# Nanobody changes against a bacterial RelE/ParE family toxin

An arginine on one of the target's helices stood out at this site, with a cluster of the starting nanobody's acidic side chains gathered around it. The target was a bacterial RelE/ParE family toxin from a type II toxin-antitoxin system, and the sequence may represent only one domain. Nothing here was measured: every structure and outcome is a computed prediction.

Target sequence: MADRRPNYKVLPLPIVQKWATKKLSTAQLREGIKLVRQLRFYPAVPDLKIERCGDGLKIDIEHSSIGQQGWLRAVFCVDEKSKTIYVVHLFWKKTNAILVADRVLADQRISALKHALTRGQKPWR

Starting nanobody (VHH): QVQLQESGGGLVQAGGSLRLSCTVSGRISSLSSMGWFRQAAGKGREFVAAMLLRNGRTYHTDSVKGRFTISKDSAKNTMYLQMNSLKPEDTAVYYCAHSEIFFLSEEPEDYANWGQGTQVTVSS

Predicted starting complex, target first:
Amino acid sequence: MADRRPNYKVLPLPIVQKWATKKLSTAQLREGIKLVRQLRFYPAVPDLKIERCGDGLKIDIEHSSIGQQGWLRAVFCVDEKSKTIYVVHLFWKKTNAILVADRVLADQRISALKHALTRGQKPWR
Amino acid sequence: QVQLQESGGGLVQAGGSLRLSCTVSGRISSLSSMGWFRQAAGKGREFVAAMLLRNGRTYHTDSVKGRFTISKDSAKNTMYLQMNSLKPEDTAVYYCAHSEIFFLSEEPEDYANWGQGTQVTVSS
Repeated sequence: MADRRPNYKVLPLPIVQKWATKKLSTAQLREGIKLVRQLRFYPAVPDLKIERCGDGLKIDIEHSSIGQQGWLRAVFCVDEKSKTIYVVHLFWKKTNAILVADRVLADQRISALKHALTRGQKPWR
Repeated sequence: QVQLQESGGGLVQAGGSLRLSCTVSGRISSLSSMGWFRQAAGKGREFVAAMLLRNGRTYHTDSVKGRFTISKDSAKNTMYLQMNSLKPEDTAVYYCAHSEIFFLSEEPEDYANWGQGTQVTVSS
């Protein structure tokens, strides 16, 4: 396990990074990095429950320090050409089902991301 | 093509102080983090401290907390590590490093760009 090589680079979109640094404590940020590290090994991530979410994929972050305000949920998509996983939305999970607003926002960001990547642009704006 | 260069290392007596500098050339995002790592002879790279460039939030490993302070001077594109109350076990090559996407990570593999290192030697 310690000798595994990552398959992917993981890049949270700038708007996700801005949200996280504004809304999360240092402890929550450090727990979030643990999750991001596991996604570098996608799809061989048996400790993560990855589910489809609209045009993307989602995981829930289950940690007591994070869960004091509810659970975090991340939506991401995979770009096989660049071997990059983009985290497109990060938000507090309020219910087991994803809210329509969060799904729609994530899908909009995935669409914008795919258009930028098709044109050879970096998704960082 | 971010390039990092450390300076300020040297020989110092136990209990003394040093200030390391990391000069950044090239473009880095304000959403990234910078860190300091160290490597003692025969050991792996050990996390020392990190800073989020956006808001200056910092994290220091327990063994240096209270003695070392990471900071930056945005006008000079320079990050610093102020090291006070130095001990012989602080002897190591110190590296500055840059990560675009990982918040305050302790793991060396999360950092994409590295400096060449500067030697700090603390004598008894």

Numbering runs sequentially along each chain, without an antibody scheme. Every change was made in the binder, on the running best at that point.

## 1. Y59Q

Y59Q, in CDR2, gave a poorer predicted binder than the starting design. The tyrosine had rested against target R30, whereas the mutant could not be placed reliably on the target. An aromatic ring offers arginine a broad surface to lie on, and this design may have depended on that support.

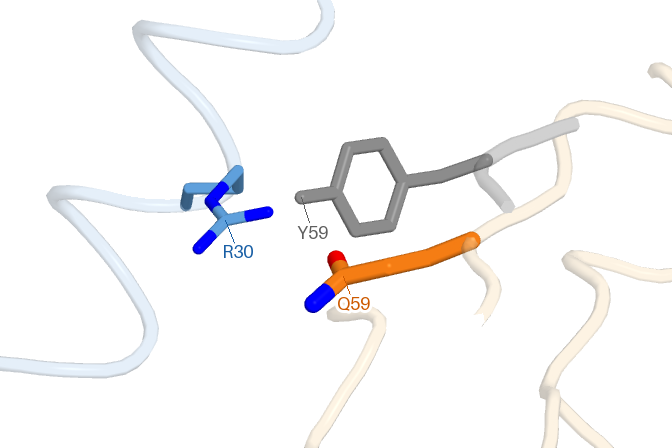
Y59Q beside target R30, with the old side chain in gray, the new one in orange and the target in blue. Here and below, any dashes link polar atoms that lie close in one sampled model; the text follows the consensus of the predictions, so the two can differ.

## 2. N55E and R57Y

The CDR2 pair N55E and R57Y came out behind in the prediction. Binder N55 had only grazed target T21, but R57 had hydrogen-bonded to the backbone of target T21 and L24 and lain against T26 and L29. No dependable pose emerged for the mutant. Tyrosine cannot reproduce arginine's array of hydrogen-bond donors, a plausible cost, although the two changes were not separated.

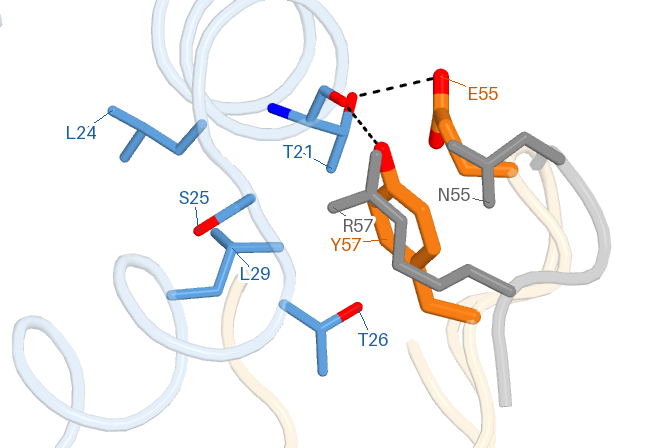
R57Y and N55E with target T21, L24, S25, T26 and L29.

## 3. R54N and F103P

Combining R54N in CDR2 with F103P in CDR3 made a better predicted binder. Binder R54 had pressed against target K18, putting like charges close together; the neutral asparagine instead hydrogen-bonded to target T21. Binder F103 had covered target Q17, A20, T21 and L29, of which proline kept T21 and L29. Elsewhere, binder L52 reached target T21, and binder F102 reached target V10 and P12.

Relief of charge repulsion and a stiffer CDR3 were both plausible reasons, and neither change could be credited alone. Both were carried into the new running best.

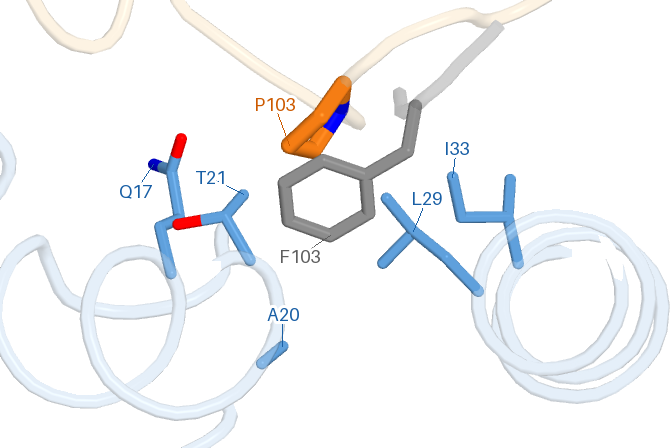
F103P among target Q17, A20, T21, L29 and I33.

## 4. L52Y

With L52Y in CDR2, the prediction stayed about level. Leucine had touched target T21, and the larger tyrosine also reached Q17. Binder N54 gained contact with target K18, while binder N55 formed a hydrogen bond to target T21 and binder R57 settled against it. These added contacts brought no clear advantage, and the change was not kept.

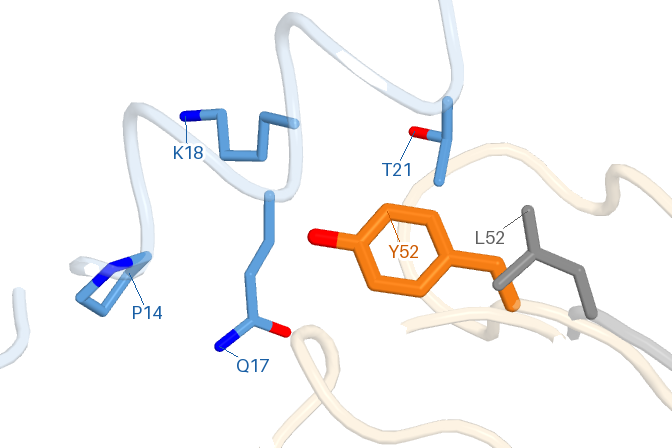
L52Y with target P14, Q17, K18 and T21.

## 5. S29N and P103D

The mutant carrying S29N in CDR1 and P103D in CDR3 was a far poorer predicted binder. Binder S29 had made no consistent contact, while P103 had sat against target T21 and L29. The mutant had no trustworthy pose. Putting a carboxylate beside a leucine while removing proline's backbone restraint seemed the likelier cause, though S29N could not be excluded.

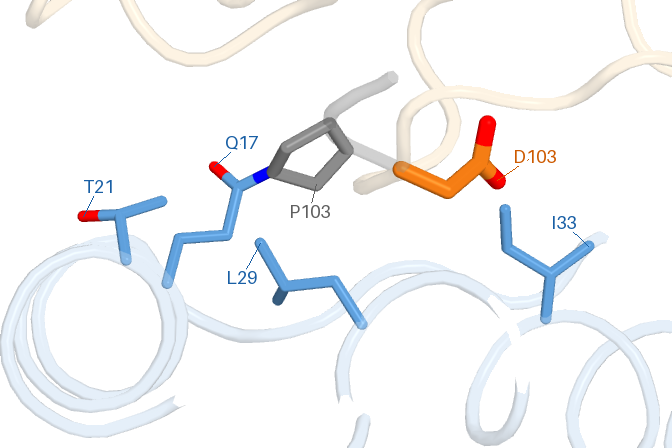
P103D with target Q17, T21, L29 and I33.

## 6. E107Q

E107Q, in CDR3, came out neither ahead nor behind in the prediction. Glutamate and glutamine both lay against target R37, suggesting that this contact did not need a negative charge. The salt bridges to that arginine came from binder E109 and D110. The running best retained E107.

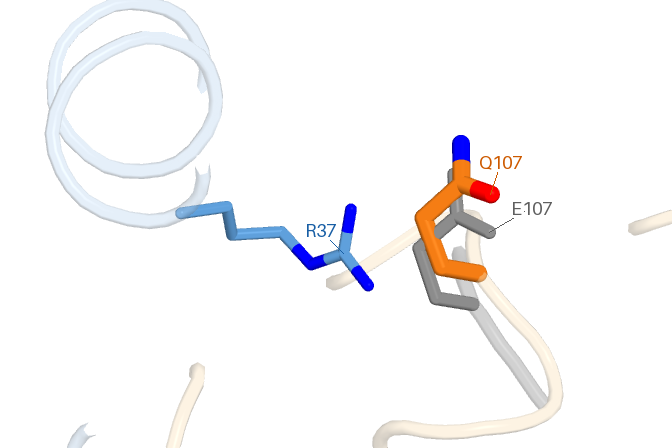
E107Q next to target R37.

## 7. L31D

The CDR1 change L31D left predicted binding about the same. Leucine had contacted target P14 and K18. The aspartate residue instead made a backbone hydrogen bond to target Q17, which binder P103 now touched as well. Lost packing and new contacts may have roughly cancelled, and L31 stayed in the running best.

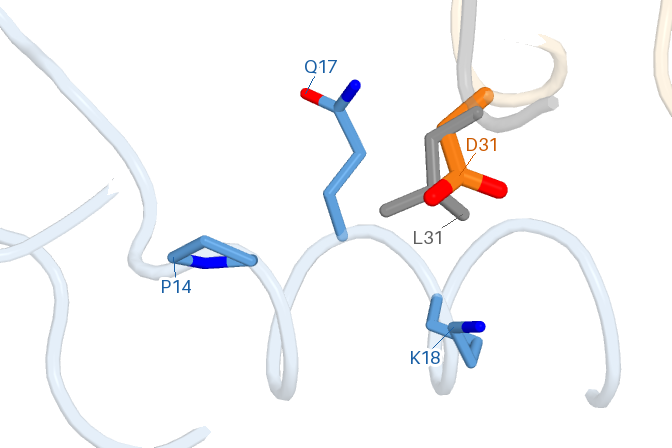
L31D with target P14, Q17 and K18.

## 8. F102M and D110W

Together, the CDR3 changes F102M and D110W came out far behind in the prediction. Binder F102 had occupied a largely hydrophobic patch between target V10 and P12 on a strand and I33, V36 and R37 on a helix. Binder D110 had formed a salt bridge with target R37. The mutant could not be positioned with confidence. Trading a rigid ring for a flexible chain, losing the charge pair, or both could have been responsible.

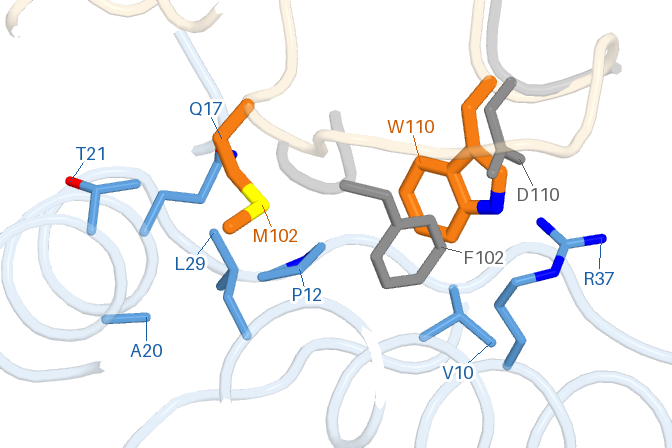
F102M and D110W laid onto the earlier design's pose, with target residues including V10, P12 and R37.

## 9. L52Y and Y59Q

L52Y and Y59Q, combined in CDR2, came out ahead in the prediction. Binder Y52 kept leucine's contact with target T21. At position 59, tyrosine had touched target T26 and R30, and glutamine kept only T26. Hydrogen bonds appeared from binder N55 to target T21 and from binder R57 to the backbone of target S25, while binder P103 met target Q17.

L52Y alone had been neutral on the same background, and Y59Q had hurt the starting design, so the value of glutamine apparently depended on the residues around it. This mutant became the running best.

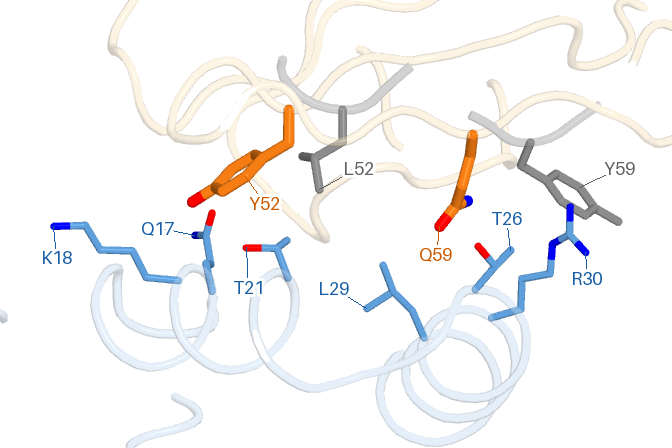
Y59Q and L52Y with target Q17, K18, T21, T26, L29 and R30.

## 10. Y52N and Q59Y

Y52N with Q59Y produced a much poorer predicted binder. Asparagine scarcely reached target T21, where Y52 had rested. The restored Y59 lay against target R30 and hydrogen-bonded to it, and binder I101 gained a backbone hydrogen bond to target Q17. However, binder N55 lost its bond to target T21, binder P103 exchanged target Q17 for L29, and binder L104 lost its contact with that leucine. The gains apparently could not offset the loosened fit around target T21.

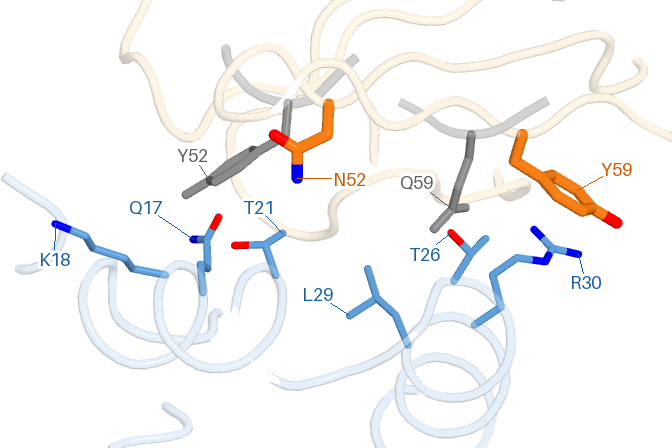
Q59Y and Y52N with target Q17, K18, T21, T26, L29 and R30.

## 11. Y52R

On its own, Y52R fell far behind the running best in the prediction. Tyrosine had leaned on target T21, and the arginine mutant found no convincing pose. A positive charge near target K18 may have been unfavorable, but there were no reliable contacts to confirm this.

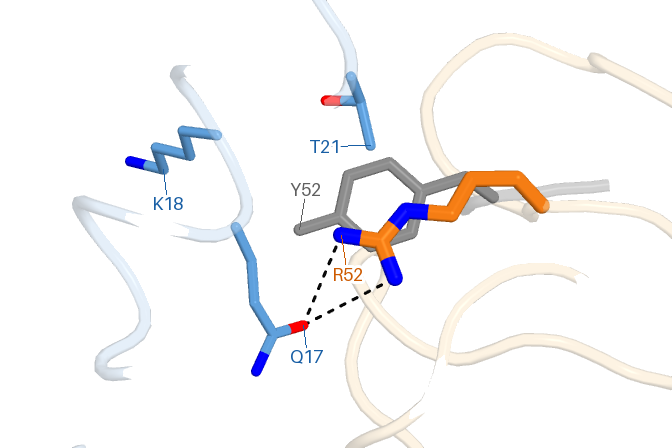
Y52R with target Q17, K18 and T21.

## 12. Y52T

The Y52T mutant was a poorer predicted binder. Threonine only brushed target T21, where tyrosine had packed, and the hydrogen bond from binder N55 to T21 disappeared. The same losses had accompanied asparagine at position 52. Both side chains were probably too short to span a gap that leucine and tyrosine could cross.

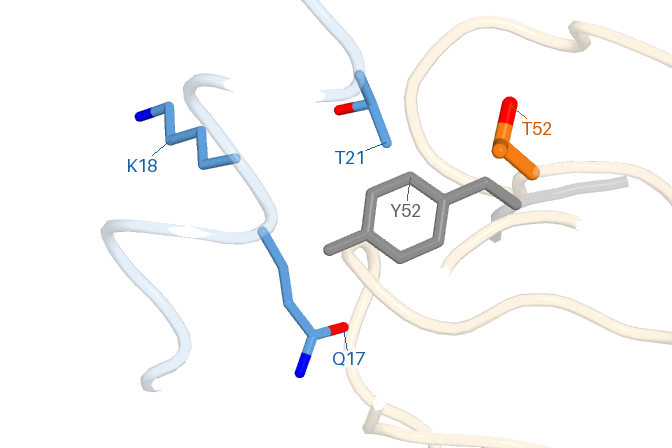
Y52T with target Q17, K18 and T21.

## 13. Y52N and E109Y

Pairing Y52N in CDR2 with E109Y in CDR3 put the mutant far behind in the prediction. Binder Y52 had contacted target T21, and binder E109 had formed salt bridges with target R37 and R40. The mutant's placement was too uncertain to interpret. Shortening position 52 and removing the charge at 109 could each have contributed, in unknown shares.

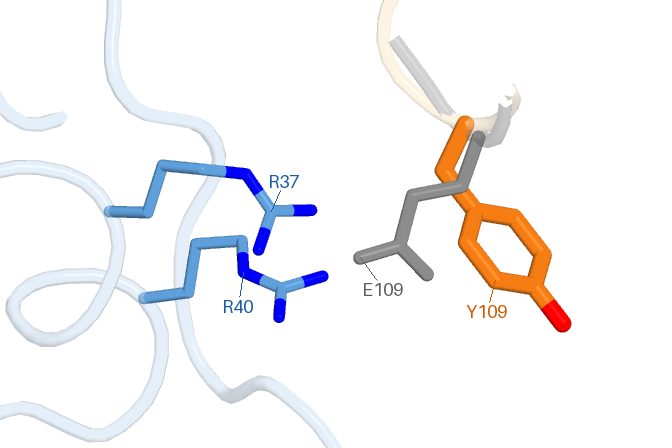
E109Y laid onto the earlier design's pose, beside target R37 and R40.

## 14. L31D

L31D, now made on the running best containing Y52 and Q59, gave a better predicted binder. Leucine had touched target P14 and K18, and aspartate kept only P14. Binder Y52 spread onto target Q17 and K18, and binder S105 gained a hydrogen bond to target R37, while binder R57 lost its bond to the backbone of target S25.

Aspartate may have left room for the tyrosine, which would fit its neutral result alongside L52. Its charge might also suit the nearby lysine, although no salt bridge appeared. The change was carried forward.

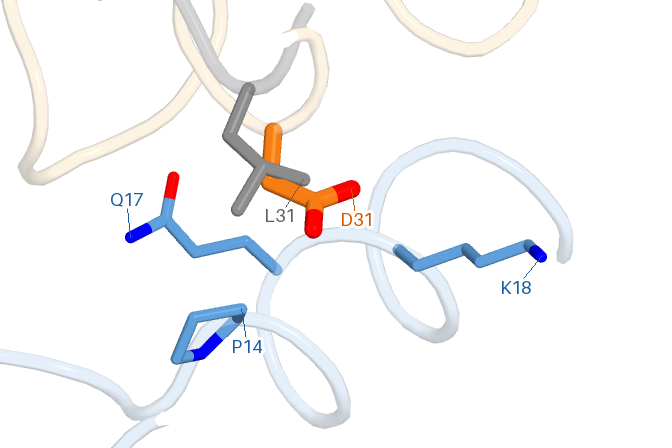
L31D beside target P14, Q17 and K18.

## 15. S105G

S105G, in CDR3, came out behind in the prediction. Serine had hydrogen-bonded to target R37, whereas glycine made no lasting contact. Binder R57 regained its bond to the backbone of target S25, evidently without making up the difference. The missing hydroxyl, or the extra flexibility of glycine, could explain the loss.

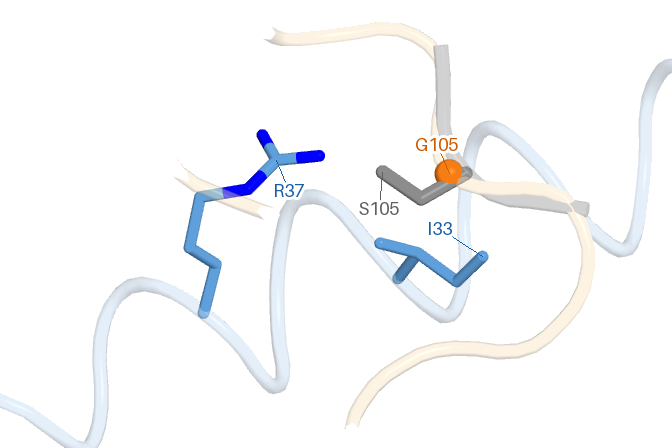
S105G with target I33 and R37.

## 16. N54D and F102Q

N54D in CDR2 and F102Q in CDR3 yielded a far poorer predicted binder. Position 54 touched target K18 before and after. Binder Q102 kept target P12 and hydrogen-bonded to the backbone of V10, but gave up phenylalanine's packing against V10, I33, V36 and R37. Binder S105 also lost its bond to target R37.

New backbone hydrogen bonds, linking binder R57 to target S25 and binder H60 to target R30, did not compensate. A polar side chain in the hydrophobic patch was the likelier problem, though F102Q was not tested alone.

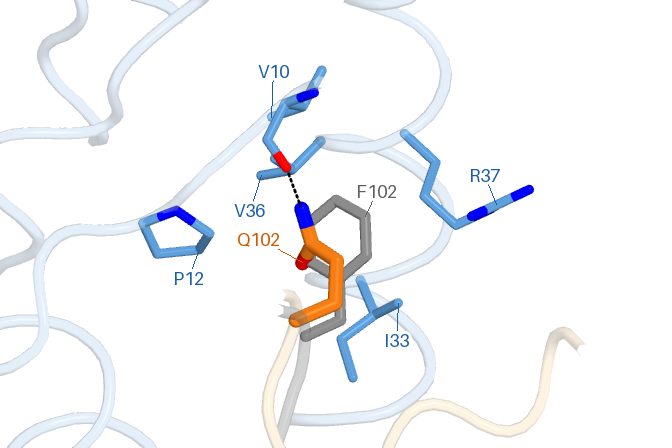
F102Q with target V10, P12, I33, V36 and R37.

## The overall best design

Mutant 14 was the overall best, carrying L31D, L52Y, R54N, Y59Q and F103P. It was a far better predicted binder than the start, and its interface was modelled with moderate confidence.

Final sequence: QVQLQESGGGLVQAGGSLRLSCTVSGRISSDSSMGWFRQAAGKGREFVAAMYLNNGRTQHTDSVKGRFTISKDSAKNTMYLQMNSLKPEDTAVYYCAHSEIFPLSEEPEDYANWGQGTQVTVSS

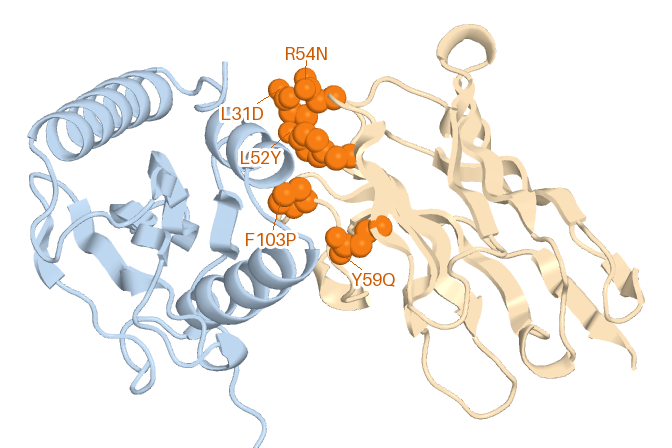
The whole final complex, with the target in pale blue, the binder in pale orange and the side chains that differ from the start as orange spheres.

## What this target wants from a binder

In CDR3, the predictions favored phenylalanine at 102 over the target's V10, P12, I33 and V36 patch, together with polar partners for its arginines. Binder E106 paired with target R30, E109 with R37 and R40, and D110 with R37, while the S105 hydrogen bond also engaged R37. Binder position 107 tolerated a neutral amide.

Around target Q17, K18 and T21, they favored a large uncharged side chain at binder position 52, and N54 and P103 as a pair. Binder N55 and R57 supplied hydrogen bonds to target T21 and the neighboring backbone. Q59 and D31 came out ahead only in binders that also held Y52, so neither was a general preference.

The predictions disfavored short or positive side chains at binder position 52 and glycine at 105. Replacing R57, F102, E109 or D110, or putting aspartate at 103, also looked worth avoiding, although that evidence came entirely from paired changes.